# A Two-Helix Minibinder Against a Cellvibrionales Globin

We start with a 70-residue minibinder that lays two helices against its target, a globin from Cellvibrionales. Every structure and binding effect we discuss comes from computation, and none has been measured.

Our target: MSRPQTPYEILGEDGIRRLCETFYGIMDRAPEARELRAMHGRDLSDITDRLTDYLVGWMGGPPRYAEKHGGVCLTEPHAPYHIGPKVTAQWLWCMERALEEIDASEDVREMLRVPFQRIAQAVQNRDTDDSPRDNPNIIAAG

Our starting binder: PEFLRRLLRQVERAFQINQFFYFFVFFLFRRSRRGGEERERLRRMLRILERIDYILQRMMRFIQRRLRRQ

The two are predicted to dock like this:
């Protein structure tokens, strides 16, 4: 029996960085993600780096985010913001499109599908979509 | 509020650990033979991990609501 592989071992650090760059590129341009995009500031470079660092550790790699920020906190940075089902679905939509665009294998796409749903649901902090405020740091763990 | 934040971080750690087990079991599930007993056992393990995930998410959501009120 071969040793199980993590998504980090399959994608590599460069693959995860490309995933995050592609994710935010899709969010920036796709009308399907307009509400999610509106919660972010004009420049997406810092949040792209932060999501990359978070996902590297989350997918089984080195704890890049914890090394830079002294810890990992998924939900607390999102507490001031209204994160309802619509933007949660848009986040997942963008991530699915990003996986397709980087030509991630079916195995890694299926490996991540449910866990990405779980992390997005964990960040979701409202049952409704009445969100009067914008936030540039959504789902980037800080 | 510091106690609640500390508790939230511990639940989040458990959530992350559960996700690592999910990756492990899912990898084995994808490699198992369709229709076999091993595949069915792995499917049951995935369902258990999903239930634990659901419980942990509800705990996180409860703690988040308490912190928001404070």
């Amino acid at each position: 029996m071969s040793r199980p592989q993590t998504p980090y071992e399959i994608l590599g650090e460069d693959g995860i960085r490309r995933l995050c760059e592609t994710f935010y590129g899709i969010m920036d341009r796709a009308p399907e993600a307009r509400e999610l995009r509106a919660m972010h500031g004009r420049d997406l470079s810092d949040i792209t780096d932060r999501l990359t660092d978070y996902l590297v550790g989350w997918m089984g790699g080195p704890p890049r985010y914890a090394e830079k920020h002294g810890g990992v906190c998924l939900t607390e940075p999102h507490a001031p913001y209204h994160i309802g089902p619509k933007v949660t679905a848009q986040w997942l939509w963008c991530m699915e499109r990003a996986l397709e665009e980087i030509d991630a294998s079916e195995d890694v796409r299926e490996m991540l599908r449910v866990p990405f749903q779980r992390i997005a649901q964990a960040v979701q902090n409202r049952d409704t979509d009445d969100s009067p405020r914008d936030n540039p740091n959504i789902i980037a763990a800080g | 509020p510091e106690f609640l934040r500390r508790l939230l971080r511990q639940v989040e750690r458990a959530f992350q650990i559960n996700q690592f087990f999910y990756f492990f079991v899912f990898f084995l599930f994808r490699r198992s033979r369709r229709g076999g007993e091993e595949r069915e056992r792995l499917r049951r393990m995935l369902r258990i991990l999903e239930r634990i995930d659901y419980i942990l998410q509800r705990m996180m959501r409860f703690i988040q609501r308490r912190l928001r009120r404070q």

Helix 1 supplies most of the nonpolar contact. Its Phe23 sits among target Pro7, Trp58, Met111, Leu112 and Pro115, while its Phe15 lies against target Leu74, Arg118, Ile119 and Ala122. Helix 2 presents a more polar face, with salt bridges to target Arg118 and Asp127.

We compare each candidate with the baseline, the best design so far, and carry mutations forward only when they improve on it.

## Target Arg118 and the hydrophobic pocket

In the predictions, Asp53Lys appears to compromise binding severely. Binder Asp53 forms a salt bridge with target Arg118, and lysine would bring a positive charge up to that arginine. Repulsion is a reasonable inference, although the candidate has no reliable bound structure for us to inspect.

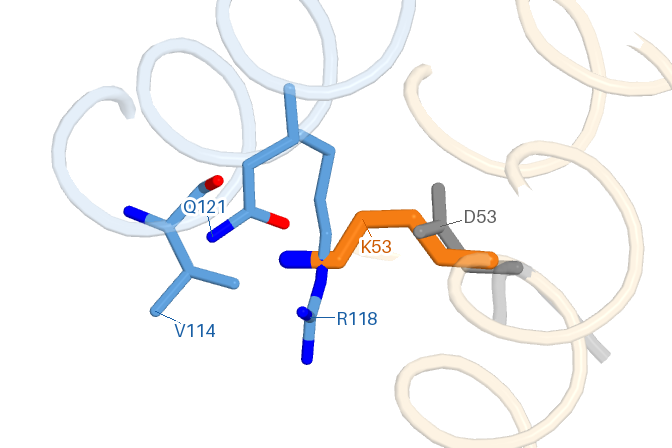
Asp53Lys is laid onto the baseline pose, with the old side chain in gray, the new one in orange, and target Val114, Arg118 and Gln121 in blue. Throughout, dashed lines are the polar contacts of just the one model drawn; some don't hold up in repeat predictions, and the text doesn't count them.

The predicted effect of Phe23Tyr on binding is detrimental. Binder Phe23 occupies the nonpolar pocket around target Trp58 and Met111, and with tyrosine the binder's placement becomes uncertain. Burying a hydroxyl is costly without a hydrogen-bond partner, and the pocket may also lack room for it.

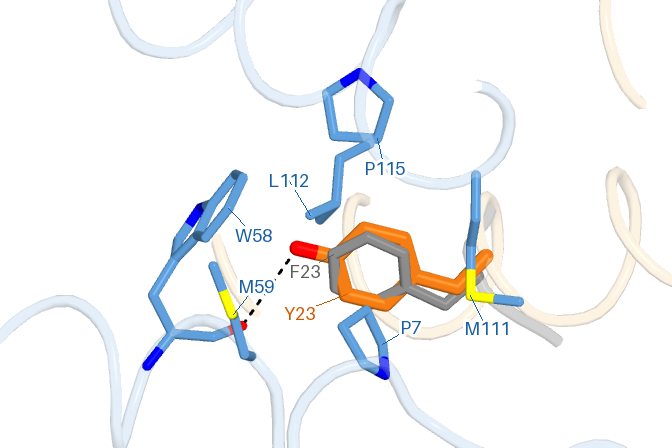
Phe23Tyr is shown among target Pro7, Trp58, Met59, Met111, Leu112 and Pro115.

## Along the rim

The modelled interaction of the Arg68Asp candidate keeps about the strength of the baseline. Binder Arg68 lies against target Arg126, positive beside positive. Aspartate removes that pairing but finds no lasting partner. The binder also shifts, and its Arg9 loses a salt bridge to target Glu76, so gains and losses may cancel.

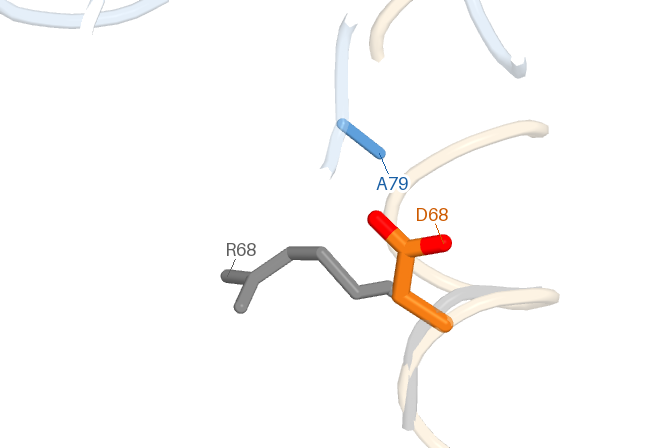
Arg68Asp appears near target Ala79, with the old binder laid onto the new pose.

Given Phe26Gly, we would expect essentially unaltered binding. The binder gives up a whole ring resting on target Glu110 and Met111, while its Gln19 gains a hydrogen bond to the backbone of target Pro115. Perhaps that compensates, or perhaps the ring contributes less than its size suggests.

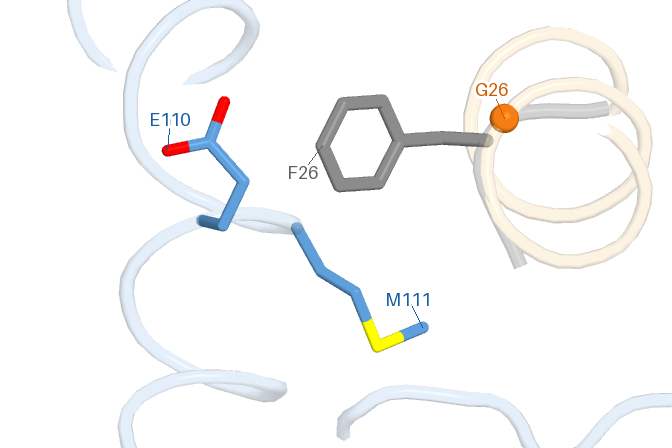
Phe26Gly is shown beside target Glu110 and Met111.

By the calculations, Leu28Ile appears to be neutral. Leucine touches target Met1 and Pro4, and isoleucine keeps only the proline, with some contacts rearranging elsewhere. This spot by the target's N-terminus seems to accept either shape.

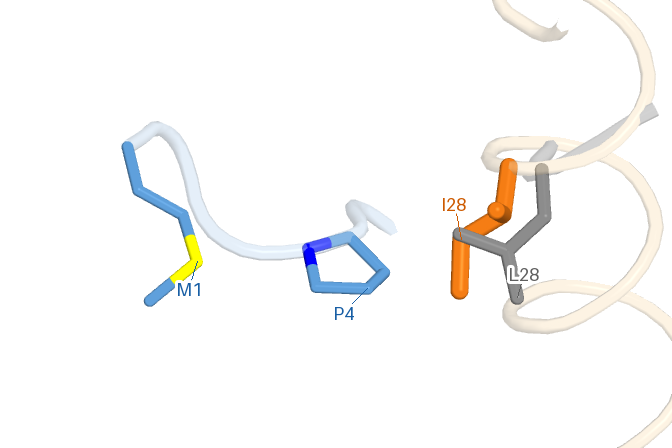
Leu28Ile is shown with target Met1 and Pro4.

The computed effect of Arg61Asn is neutral. Binder Arg61 makes a salt bridge with target Asp127 and a hydrogen bond to the backbone of target Gln124. The shorter asparagine gives up both and rests on target Thr75, while helix 1 picks up target Val72 and Cys73. The arginine's contacts therefore look replaceable.

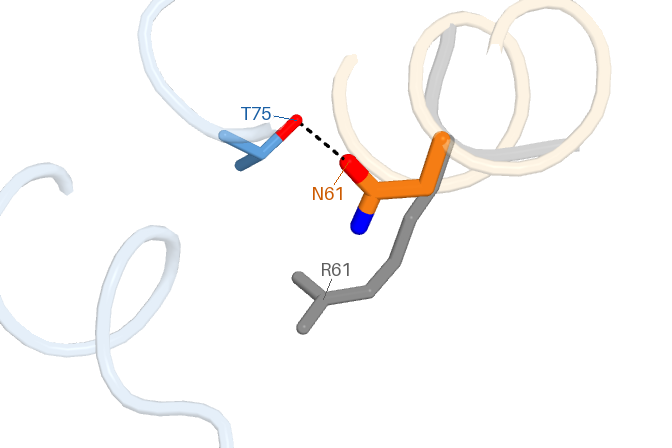
Arg61Asn appears beside target Thr75, with the old binder superimposed on the new pose.

The Arg68Leu candidate is predicted to hold about as firmly as the baseline. Leucine only grazes target Ala79 and Arg126, and binder Arg5 and Arg9 lose contacts with target Glu76. As with aspartate, relieving the like-charge pairing brings no net benefit.

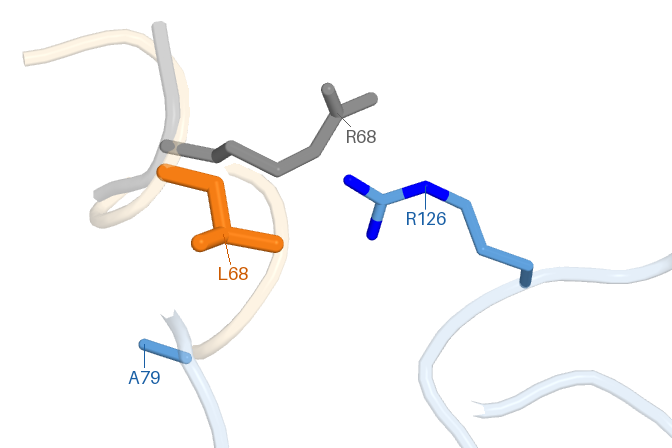
Arg68Leu is shown with target Ala79 and Arg126.

## The target's Thr75 loop, the pocket and their surroundings

Given Glu12Met/Phe27Tyr, the model expects diminished binding. Binder Glu12 hydrogen-bonds to the backbone of target Leu74 and Thr75 and to the threonine's side chain, while binder Phe27 covers target Pro4, Gln5 and Met111. Methionine cannot reproduce those hydrogen bonds, but with paired mutations and no dependable pose, we cannot assign the loss to either.

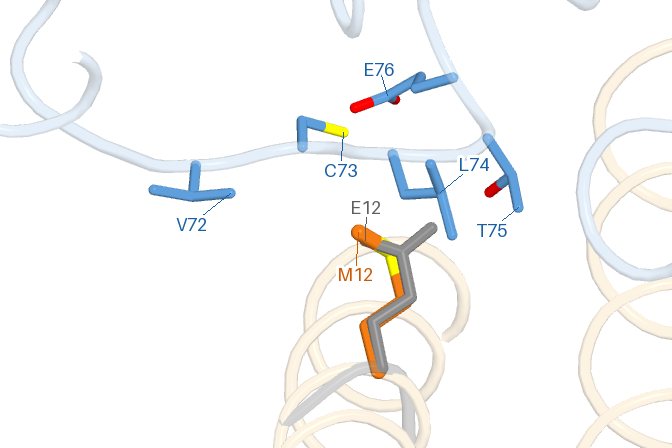
Glu12Met is laid onto the baseline pose beside target Val72, Cys73, Leu74, Thr75 and Glu76.

As modelled, Glu50Gln appears to make little difference. Binder Glu50 only brushes target Arg118, and glutamine is similarly loose against target Val114 and Arg118. The negative charge here probably contributes little in this baseline.

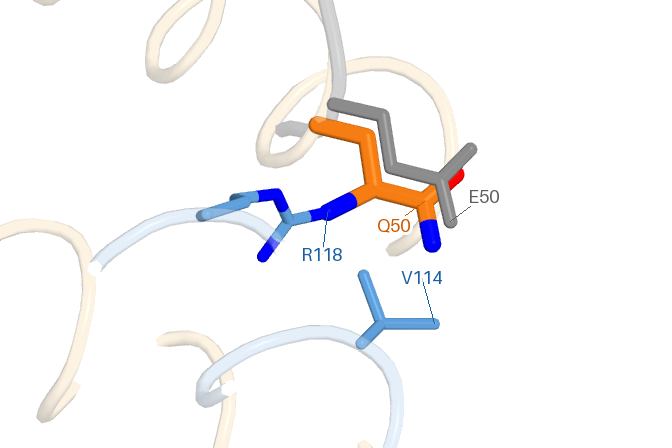
Glu50Gln is shown near target Val114 and Arg118.

The predicted effect of Phe23Trp is unfavorable. Where phenylalanine fits among the target's pocket residues, tryptophan yields no convincing bound arrangement. Taken with tyrosine, this suggests that the pocket has little space for a larger aromatic group.

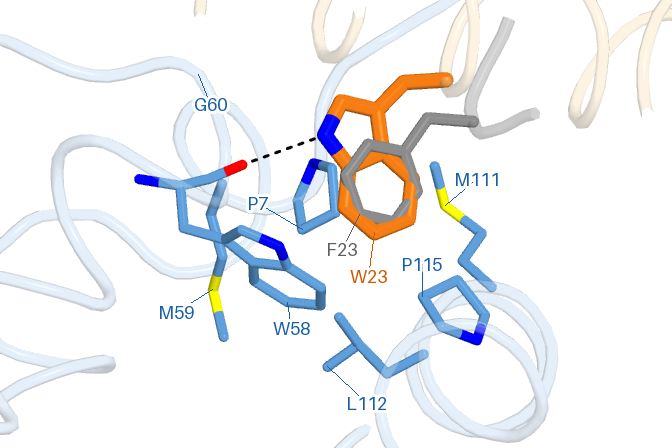
Phe23Trp is shown with target residues including Pro7, Trp58, Met111 and Pro115.

The computed interaction of the Glu12Val/Phe23Val candidate loses a great deal of strength against the baseline. A valine side chain cannot hydrogen-bond to the target's Thr75 loop, and it would probably underfill the pocket. Either change or both could be responsible, and there is no trustworthy pose to help us decide.

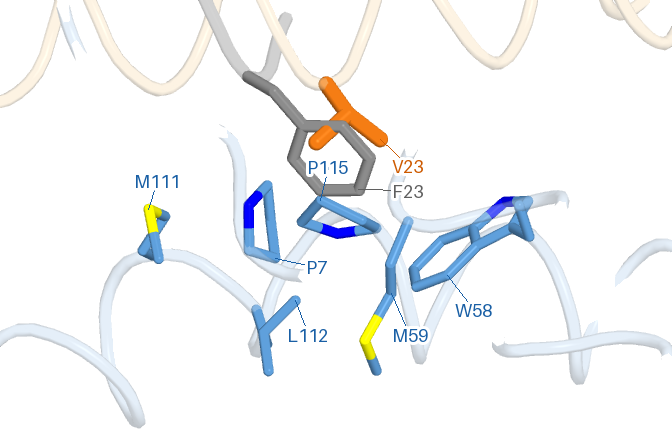
Phe23Val is shown among target Pro7, Trp58, Met59, Met111, Leu112 and Pro115.

Given Leu8His/Arg61Leu, we would expect weaker binding. In the baseline, binder Leu8 just skims target Thr75, while binder Arg61 engages target Gln124 and Asp127. The candidate cannot be placed reliably. Since asparagine is tolerated at binder position 61, the lost salt bridge alone is an unlikely explanation. Leucine on a polar surface, the new histidine, or both may be at fault.

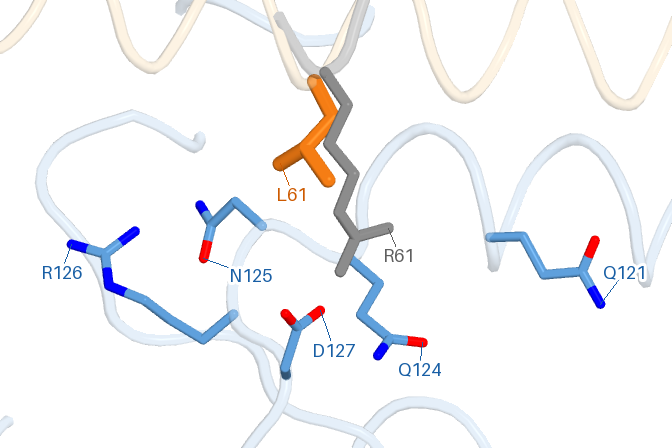
Arg61Leu is laid onto the baseline pose near target Gln121, Gln124, Asn125, Arg126 and Asp127.

## The target's N-terminus and the surface from Glu76 to Arg118

In the predictions, Phe27Tyr/Asp53Ser appears to boost binding greatly, and this candidate replaces the starting design as our baseline. Binder Tyr27 retains the ring's contacts with target Pro4, Gln5 and Met111. Binder Ser53 gives up the salt bridge but still touches target Arg118. Meanwhile, binder Glu50, Tyr54 and Phe23 gain packing against target Val114, Arg118 and Met59, respectively, although binder Gln57 loses a hydrogen bond to the target's backbone.

A small serine may let its neighbors settle closer, and a tyrosine hydroxyl may suit the edge of the interface. Neither mutation is tested alone, so the credit belongs to the pair.

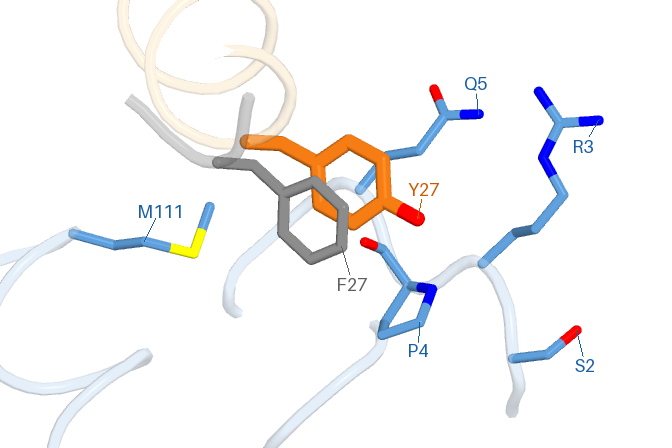
Phe27Tyr is shown with target Ser2, Arg3, Pro4, Gln5 and Met111.

The computed effect of Gln64Met is favorable, so it joins Tyr27 and Ser53 in the baseline. Glutamine rests on target Thr75, whereas methionine reaches target Glu76 as well. Its flexible, nonpolar chain may fit the carbon-rich parts of those residues better. Elsewhere, binder Gln16 gains packing and a backbone hydrogen bond at target Trp58, while binder Arg9 loses its salt bridge, so the benefit need not be entirely local.

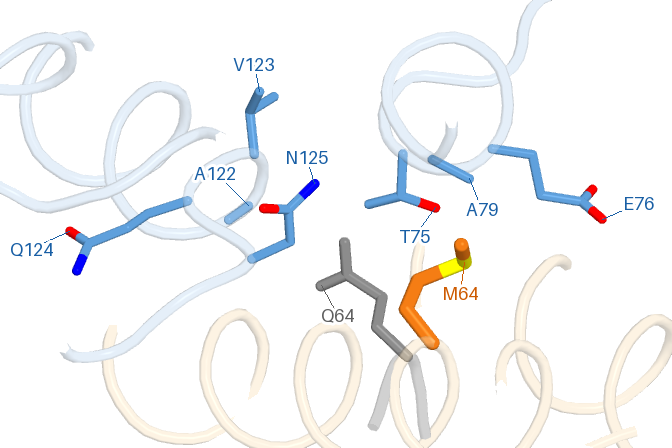
Gln64Met is shown with target residues including Thr75, Glu76, Ala79 and Ala122.

The modelled interaction of the Gln19Arg/Phe26Tyr candidate is far weaker than that of the baseline. Binder Gln19 lies against target Trp58 and Pro115. Arginine adds a hydrogen bond to the tryptophan's backbone but leaves the proline. Binder Tyr26 keeps target Met111 and loses target Glu110. The binder also moves, parting its Gln16 from target Trp58 and its Phe20 from target Gly60. That disruption plausibly outweighs the new bond, though we cannot tell which mutation drives it.

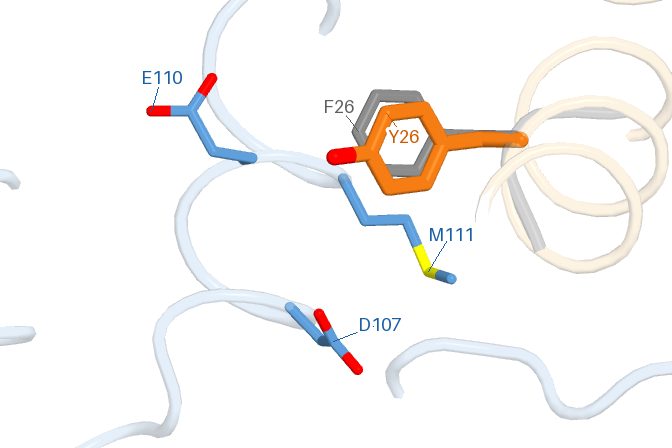
Phe26Tyr is shown beside target Asp107, Glu110 and Met111.

Given Phe24Trp/Arg61Gln, the model expects much the same binding, and the baseline stands. Tryptophan rests on target Pro4, just as phenylalanine does. Binder Gln61 loses the salt bridge to target Asp127 but hydrogen-bonds to the backbone of target Gln121 as well as Gln124, while binder Ser53 loses a hydrogen bond to target Arg118. It looks like a roughly even exchange.

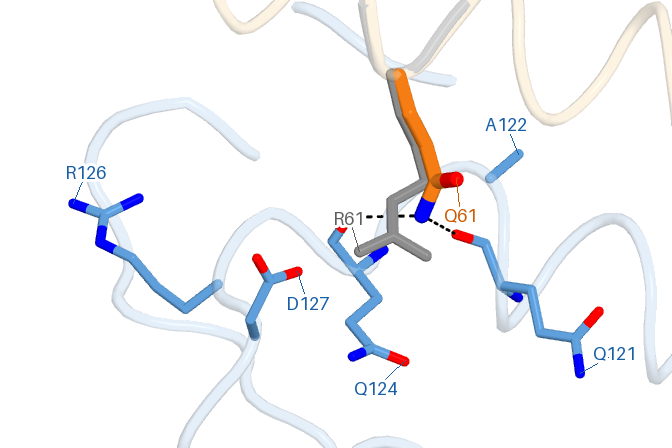
Arg61Gln is shown with target Gln121, Ala122, Gln124, Arg126 and Asp127.

## The whole interface

Our best design overall carries Phe27Tyr/Asp53Ser/Gln64Met. Its interface is confidently modelled, and it is predicted to bind far better than the starting design.

Its sequence: PEFLRRLLRQVERAFQINQFFYFFVFYLFRRSRRGGEERERLRRMLRILERISYILQRMMRFIMRRLRRQ

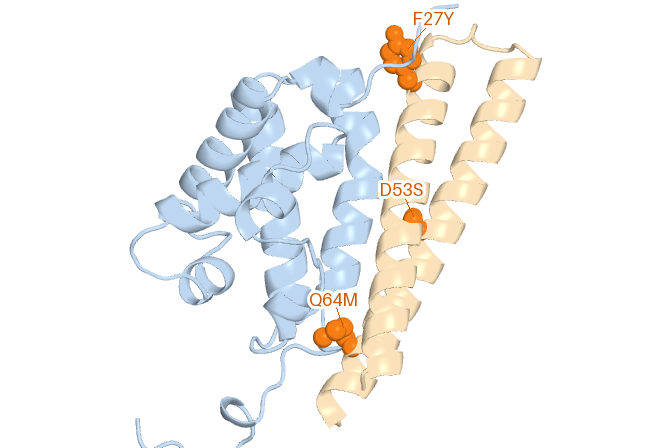
The final complex shows the target in pale blue and the binder in pale orange, with the side chains from Phe27Tyr/Asp53Ser/Gln64Met as orange spheres.

So what does this globin want from a binder? On helix 1, the predictions favor phenylalanine at position 23, in the pocket around target Trp58, Met111 and Pro115. Tyrosine and tryptophan both fare worse there. Binder Phe15 adds nonpolar contact, though it is never varied. Keeping binder Glu12 for its hydrogen bonds to the target's Thr75 loop also looks prudent, with the caveat that its replacements come only in pairs.

On helix 2, the predictions favor methionine at position 64, against target Thr75 and Glu76. They also favor a small, neutral serine at position 53, facing target Arg118, when it comes with binder Tyr27 by the target's N-terminus. They argue strongly against lysine at 53 and against Gln19Arg/Phe26Tyr.

Binder positions 24, 26, 28, 50, 61 and 68 each accept some substitution without a clear gain. On this surface, the predictions seem to favor a well-fitted pocket and close packing around it over preserving every salt bridge.